# Minibinder mutations against an HTH cro/C1-type domain-containing protein

The target was a bacterial HTH cro/C1-type domain-containing protein.

Target sequence: MSNSSTTTDADRIDPIHPGEVLMEDFIEGFGITQNKLATAIGVPPRRINEIVHGKRGITADTAVRLAKYFGTSAELWMNLQSHYELRLERRALREQLESIVPLQSVA

Starting binder sequence: SEEREAARLLFAFENKHDFLKKQEGKPPTPNVEMIKSDFRPQVEKAKKLVEELKKAGKFPELVEELSKAIEELEKLLQ

Predicted structure:
């Protein structure tokens, strides 16, 4: 709840998008280009670009393709995406979650 | 920023650890060894970042989490 300028969040750390890991640790790590990756896994280059820039999530279809090409599991990619989505939702739903009363255990 | 870079490394390392953990006990393959060699430079970057943040006294909880993640990942990268 900052009203000092009505413009900025107090938290400067946005959740890490899986595309950041794809770009830093895999594309740049192996010294390839986004176009080379897209061609190699049979997807449009725009899909890779949008993932890398955080505009598109990693779907199961993309995860399987990335796993085959890089030799990872598909779960590596799906877990990155899932953790990103959960972090984003927890931040977005903070006030609503305060209203949810946890289920009490019955003795 | 240094906080964001540390968060990215931690995020990546937790998932890299899960991947490598599932490879334990399996015959080594060239693909897995290539992946390990790709992971090592990021571990070295993270070690340097942890050292710098400890000296500066910044983000102690994140630094502790990242330090633990580095230690665990290194066990699998031998």
């Amino acid at each position: 709840m900052s009203n000092s300028s009505t413009t900025t969040d107090a938290d400067r750390i946005d959740p890490i998008h899986p595309g950041e890991v794809l770009m830093e640790d895999f594309i740049e790590g192996f010294g390839i280009t986004q176009n080379k990756l897209a061609t190699a896994i049979g997807v449009p280059p725009r899909r890779i670009n949008e993932i890398v820039h955080g505009k598109r999530g990693i779907t199961a279809d993309t995860a399987v393709r990335l796993a085959k090409y890089f030799g990872t599991s598909a779960e590596l990619w799906m877990n990155l995406q899932s953790h990103y989505e959960l972090r984003l939702e927890r931040r977005a739903l903070r006030e609503q979650l305060e209203s949810i009363v946890p289920l009490q255990s019955v003795a | 920023s240094e906080e964001r870079e540390a968060a990215r490394l931690l995020f990546a390392f937790e998932n890299k650890h899960d991947f490598l953990k599932k490879q334990e006990g399996k015959p080594p393959t060239p693909n897995v060894e290539m992946i390990k060699s790709d992971f090592r430079p990021q571990v070295e970057k993270a070690k340097k970042l942890v050292e710098e943040l400890k000296k500066a006294g910044k983000f102690p909880e994140l630094v502790e989490e990242l330090s633990k993640a580095i230690e665990e990942l290194e066990k699998l990268l031998q």

All structures were computer models, and the effects on binding were predicted from them rather than measured.

## Asp18 to Phe, Gln42 to Asn

Phenylalanine in place of the binder's Asp18, with asparagine in place of Gln42, was strongly disfavored by the calculation. Gln42 had rested against target Asp25, while Asp18 had no steady partner. No reliable pose emerged to explain the result, and the starting sequence remained the baseline.

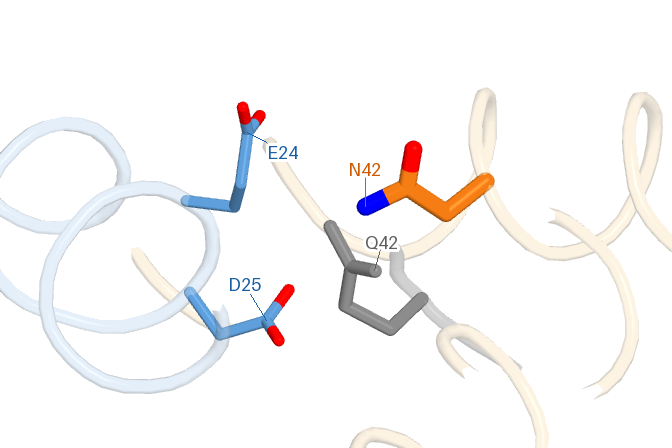
Asparagine in place of Gln42 near target Glu24 and Asp25, with the old side chain gray, the new orange and target residues blue. The close-ups each come from a single predicted structure, whose polar contacts are dashed; only those that persist from model to model count as bonds in the text.

## Asn15 to Glu

Glutamate in place of Asn15 was predicted to improve binding greatly. From the binder's first helix, asparagine had simply leaned on target Leu80. Glutamate kept that contact, packed against target Asn79 and hydrogen-bonded to Asn79 and His83, probably because its extra length brought a good acceptor within reach. This design became the baseline.

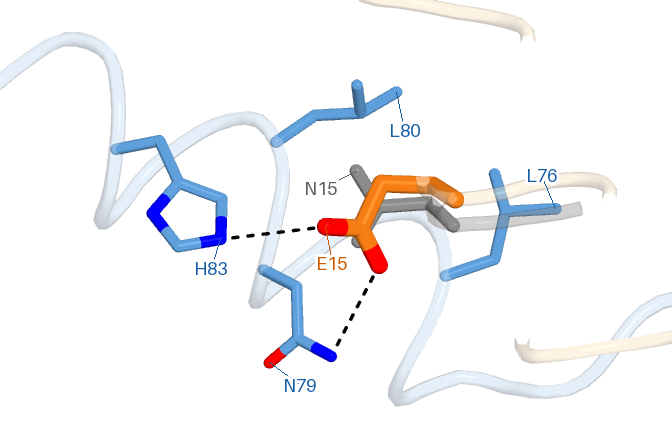
Glutamate in place of Asn15, with target Asn79, Leu80 and His83.

## Gln42 to Arg, Phe59 to Leu

Arginine in place of Gln42 and leucine in place of Phe59 left predicted binding essentially unchanged. Arg42 added a salt bridge to target Asp25 and hydrogen bonds to the backbone of Glu24 and Asp25. Leu59, in a loop, met target Asp9, while binder Glu3 lost target Ile13. The added contacts brought no net benefit, and the baseline stood.

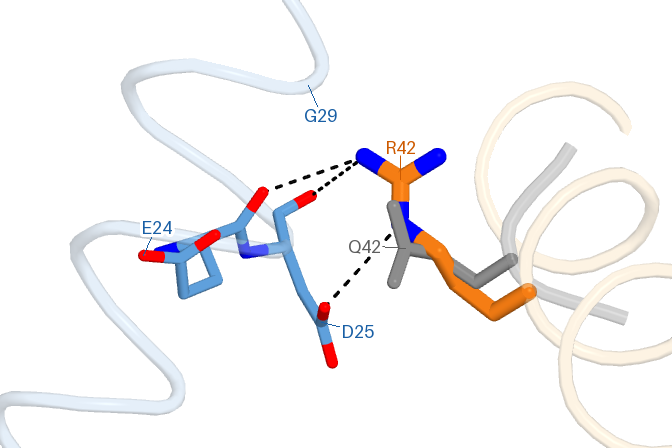
Arginine in place of Gln42, with target Glu24, Asp25 and Gly29.

## Phe11 to Gln, Asp38 to Ala

The calculation disfavored glutamine in place of Phe11 combined with alanine in place of Asp38. The ring of Phe11, on the first helix, had covered target Ile16, Val21 and Leu80, a nonpolar patch that glutamine hardly engaged. Ala38 preserved the contact with target Phe30. Neither mutation was kept.

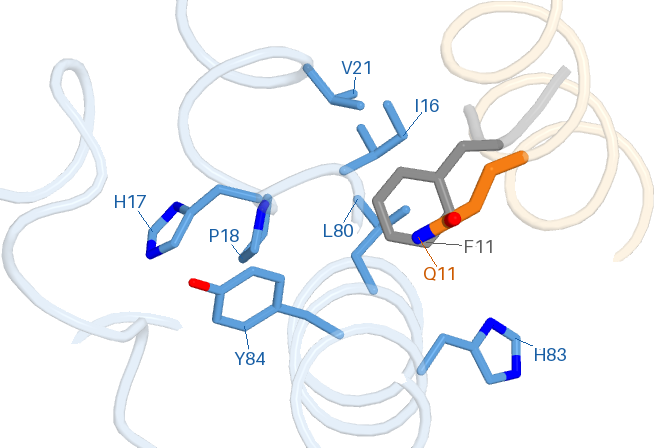
Glutamine in place of Phe11, with target Ile16, Val21, Leu80 and His83.

## Phe19 to Lys

Lysine in place of Phe19 was predicted to impair binding severely and was discarded. The first-helix ring had lain against target Thr72, Ser73 and Leu76. The mutant could not be placed with confidence, perhaps because a flexible, charged chain was a poor substitute for a broad nonpolar face.

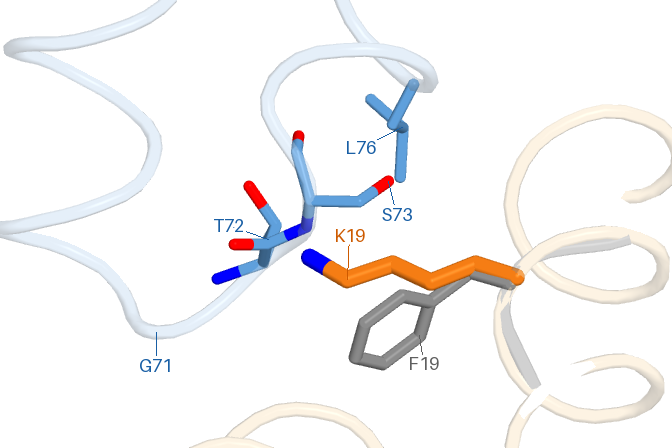
Lysine in place of Phe19, overlaid on the baseline pose near target Thr72, Ser73 and Leu76.

## Arg8 to Glu

With glutamate in place of Arg8, the design was heavily disfavored by the calculation. Arginine had stretched from the first helix along target Ile16, Glu20 and Glu24 and formed a salt bridge with Asp25. Reversing its charge probably turned attraction into repulsion at this acidic patch. No dependable pose resulted, and Arg8 stayed.

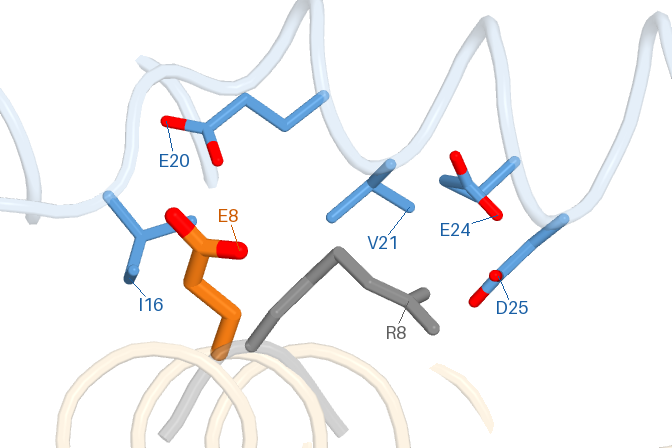
Glutamate in place of Arg8, overlaid on the baseline pose near target Glu20, Glu24 and Asp25.

## Lys16 to Ser, Phe19 to Ile

Serine in place of Lys16, together with isoleucine in place of Phe19, was predicted to impair binding sharply. The pair removed both a salt bridge to target Asp25 and the ring that met target Thr72, Ser73 and Leu76. The pose was uncertain, the two effects could not be separated, and both mutations were dropped.

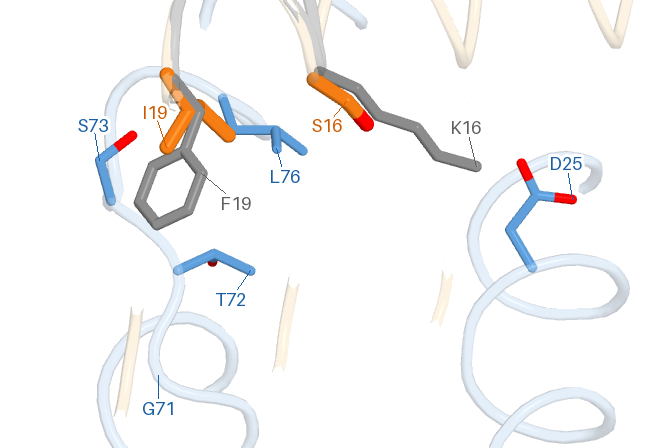
Ser16 and Ile19 in place of Lys16 and Phe19, overlaid on the baseline pose near target Asp25 and Leu76.

## Phe11 to Gln

On its own, glutamine in place of Phe11 was disfavored by the calculation. It touched target Leu80 but gave up Ile16 and Val21, suggesting that a polar amide suited this patch poorly. This mutation could thus have accounted for the earlier loss alongside Ala38. The baseline kept Phe11.

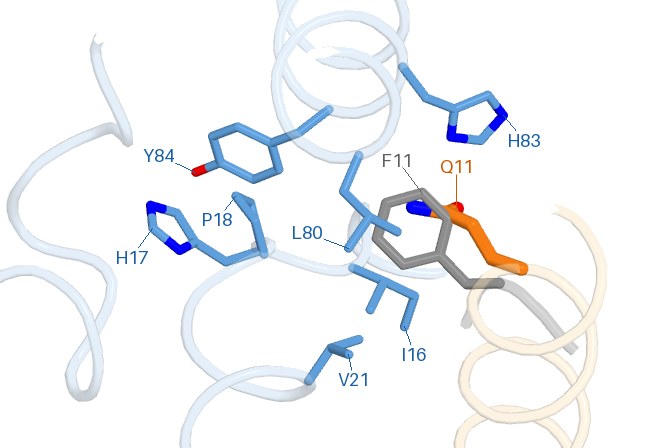
Glutamine alone in place of Phe11, with target Ile16, Val21 and Leu80.

## Phe11 to Met, Glu61 to Tyr

Methionine in place of Phe11 and tyrosine in place of Glu61 were together predicted to impair binding. Methionine retained target Ile16 and Leu80 but lost Val21, while Tyr61, on the third helix, hydrogen-bonded to target Ser5. A flat ring may have fitted better than a flexible nonpolar chain, although neither mutation was isolated. The baseline was unchanged.

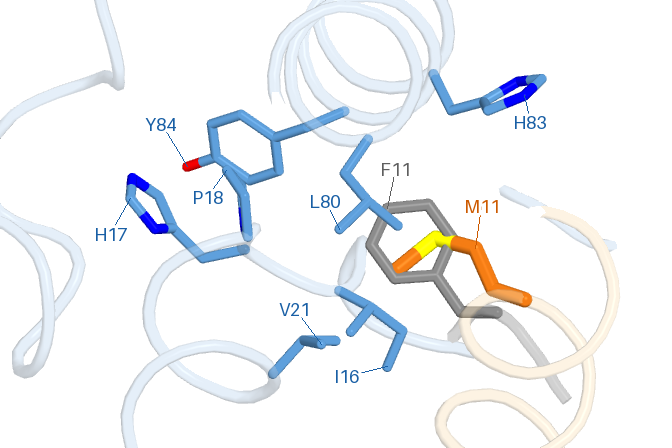
Methionine in place of Phe11, with target Ile16, Val21 and Leu80.

## Arg4 to Pro

The calculation strongly disfavored proline in place of Arg4. Arginine had hydrogen-bonded to the target backbone at Asp14 and Pro15, packed against Ile16 and paired with Glu20. Proline could supply none of those polar links and may also have disturbed the first helix. The design lacked a credible pose and was set aside.

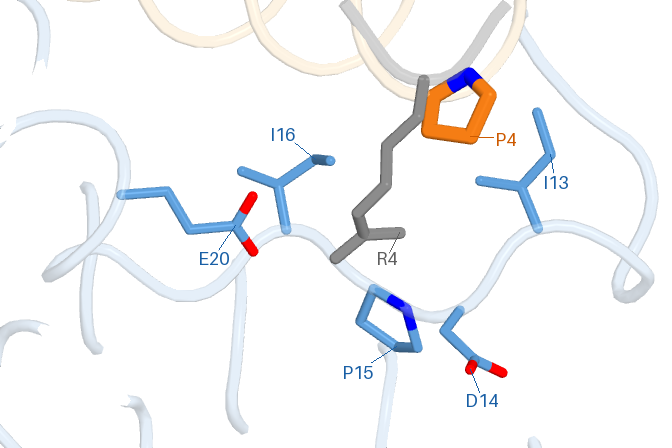
Proline in place of Arg4, overlaid on the baseline pose near target Asp14, Pro15 and Glu20.

## Arg4 to Lys, Arg8 to Trp

Lysine in place of Arg4, with tryptophan in place of Arg8, was predicted to impair binding greatly. The arginines had formed salt bridges to target Glu20 and Asp25, respectively. Lysine retained the charge without the branched hydrogen-bonding head, and tryptophan was bulky and neutral. Either could have been responsible, and no trustworthy pose was obtained. Both arginines stayed.

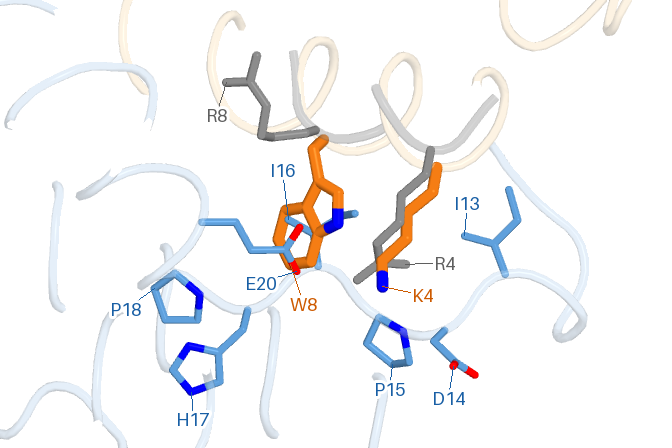
Lys4 and Trp8 in place of the two arginines, overlaid on the baseline pose near target Asp14, Ile16 and Glu20.

## Phe11 to Ile, Glu15 to Asn

A design with isoleucine in place of Phe11 and asparagine in place of Glu15 was heavily disfavored by the calculation and went no further. Its placement was unresolved. Reverting position 15 presumably forfeited the hydrogen bonds to target Asn79 and His83, while any added cost of losing the ring remained unknown.

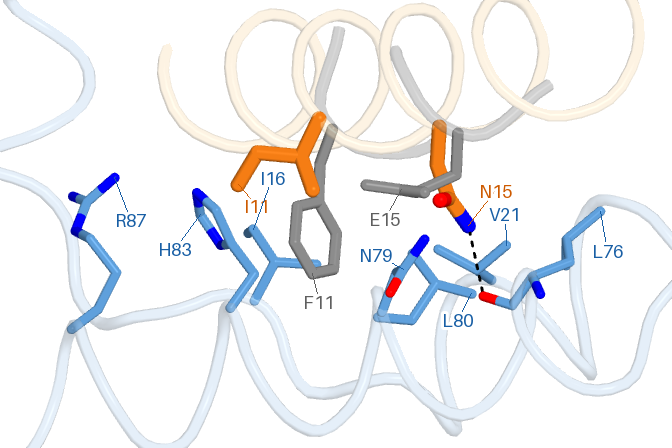
Ile11 and Asn15 in place of Phe11 and Glu15, with target Ile16, Asn79, Leu80 and His83.

## Glu15 to Leu

Leucine in place of Glu15 was predicted to impair binding severely. It exchanged the hydrogen bonds to target Asn79 and His83 for packing among Phe26, Leu76, Trp77 and Leu80. The binder shifted: its Asp18 gained target Ser73 and Leu76, but Ala12 lost target Val21, and Phe19 lost target Thr72 and Ser73. The new contacts apparently could not repay these losses, and Glu15 was retained.

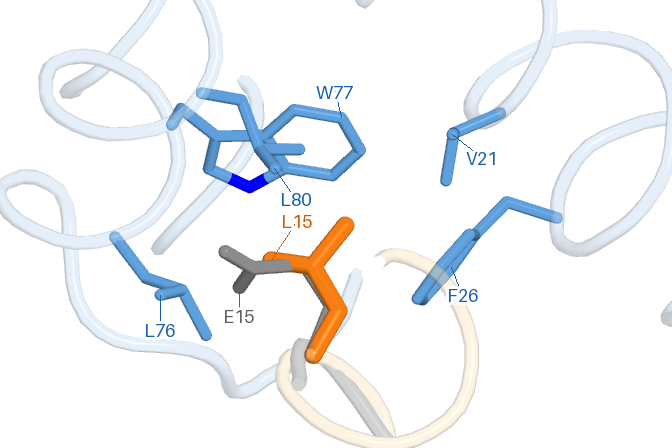
Leucine in place of Glu15 near target Phe26, Leu76, Trp77 and Leu80, with the old binder overlaid on the new pose.

## Met34 to Asn, Asp38 to Asn

The calculation favored asparagine in place of both Met34 and Asp38. These second-helix residues had both contacted target Phe30. Asn34 only grazed it, but Asn38 kept its contact and hydrogen-bonded to the backbone of target Asp25, while binder Ile35 settled against Phe30. An amide, unlike a carboxylate, can donate to a backbone carbonyl, which may have contributed. The pair entered the baseline together.

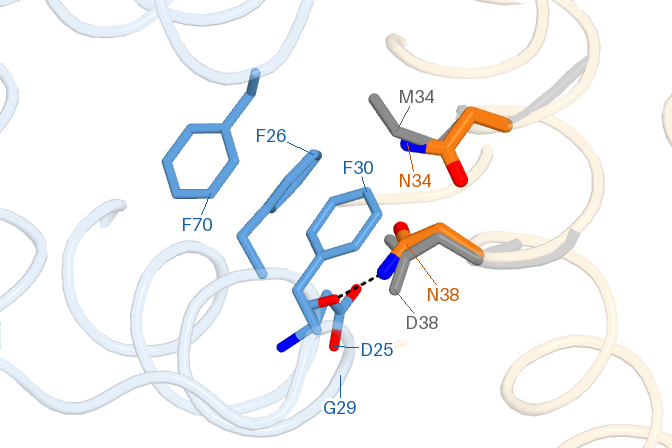
Asparagines in place of Met34 and Asp38, with target Asp25, Gly29 and Phe30.

## Lys16 to Arg, Ile35 to Asn

Arginine in place of Lys16, combined with asparagine in place of Ile35, was predicted to impair binding sharply. Lys16 had paired with target Asp25, and Ile35 had rested on target Phe30 and Gly71. Lost nonpolar packing and a bulkier cation were both possible causes, with no secure pose to distinguish them. The baseline held.

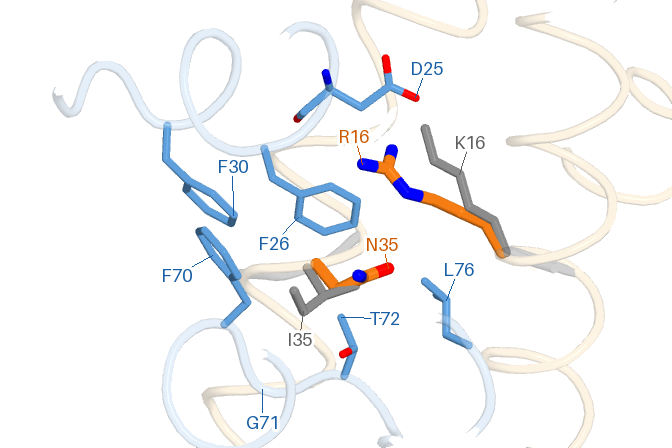
Arg16 and Asn35 in place of Lys16 and Ile35, overlaid on the baseline pose near target Asp25, Phe30 and Gly71.

## Glu3 to Asp, Gln42 to Tyr

Aspartate in place of Glu3 and tyrosine in place of Gln42 were strongly disfavored by the calculation and were not kept. Glu3 had reached target Arg12 through a salt bridge and touched Ile13, while Gln42 had met target Asp25. The shorter acid may have fallen short, or the ring may have crowded its site, but the model was too uncertain to tell.

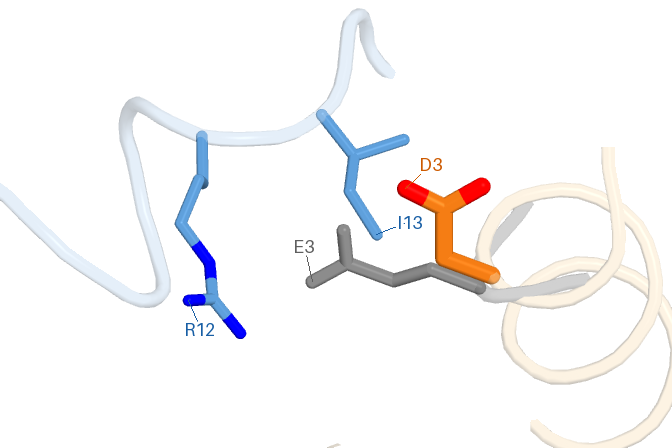
Aspartate in place of Glu3, overlaid on the baseline pose near target Arg12 and Ile13.

## Lys16 to Val, Asn31 to Glu

Valine in place of Lys16, with glutamate in place of Asn31, was predicted to improve binding. Valine surrendered the salt bridge to target Asp25 and merely brushed Phe26 and Leu76. On the second helix, Glu31 stayed against target Gly71 without asparagine's hydrogen bond to its backbone.

Elsewhere, binder Asn38 and Phe39 gained target Gly29 and Asp25, respectively, Phe11 traded target Val21 for His83, and Glu3 lost its bridge to target Arg12. These contacts did not clearly explain the gain. Both mutations joined the baseline.

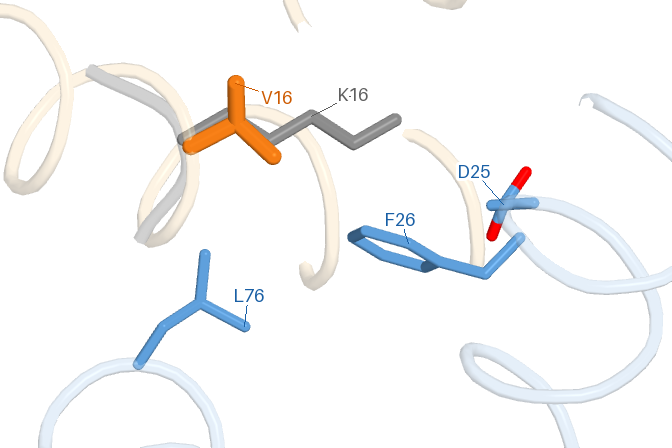
Valine in place of Lys16, with target Asp25, Phe26 and Leu76.

## Arg4 to Tyr, Ile35 to Leu

The calculation heavily disfavored tyrosine in place of Arg4 together with leucine in place of Ile35. Tyrosine lay along target Ile13, Ile16 and Glu20 and hydrogen-bonded to Glu20, but lacked arginine's salt bridge and bonds to the target backbone. Leu35 kept target Thr72 but lost Phe30, and binder Gln42 lost its hydrogen bond to the backbone of target Asp25. Either mutation could have been costly, and neither was adopted.

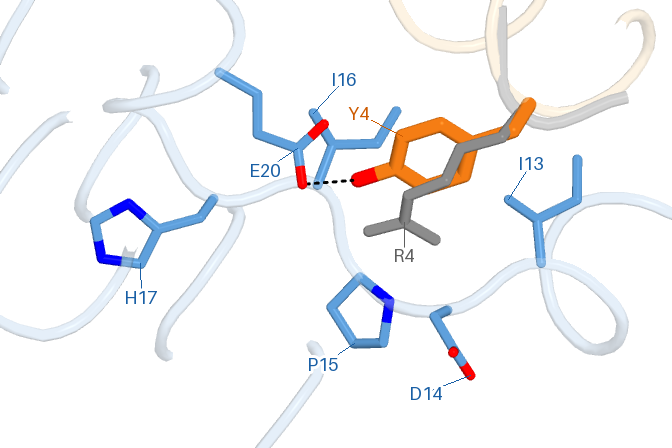
Tyrosine in place of Arg4, with target Ile13, Asp14, Pro15, Ile16 and Glu20.

## The final design and the target's preferences

The best design carried Glu15, Val16, Glu31, Asn34 and Asn38, and was predicted to bind far better than the starting sequence.

Final binder sequence: SEEREAARLLFAFEEVHDFLKKQEGKPPTPEVENIKSNFRPQVEKAKKLVEELKKAGKFPELVEELSKAIEELEKLLQ

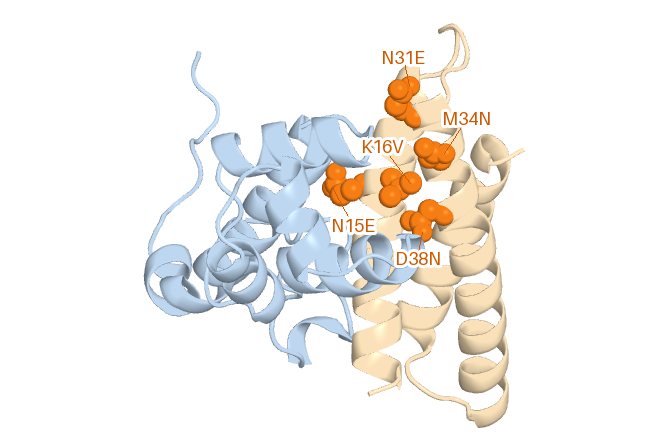
The final complex, with the target pale blue, the binder pale orange and side chains that differ from the start as orange spheres.

On the binder's first helix, the predictions favored arginines at positions 4 and 8, facing target Glu20 and Asp25, and phenylalanines at 11 and 19, covering the surfaces around target Ile16, Leu80 and Leu76. Glutamate at 15, hydrogen-bonded to target Asn79 and His83, gave the only gain traced to a single mutation.

On the second helix, they favored Ile35 and the neutral amides Asn34 and Asn38 around target Phe30, though the evidence came from paired mutations. Val16 and Glu31 were likewise favored as a pair, showing that the salt bridge at 16 was dispensable in that setting.

The calculation argued against proline at 4, an acid at 8, glutamine at 11, leucine at 15 and lysine at 19. Extra contacts alone, as with Arg42 and Leu59, did not ensure better predicted binding.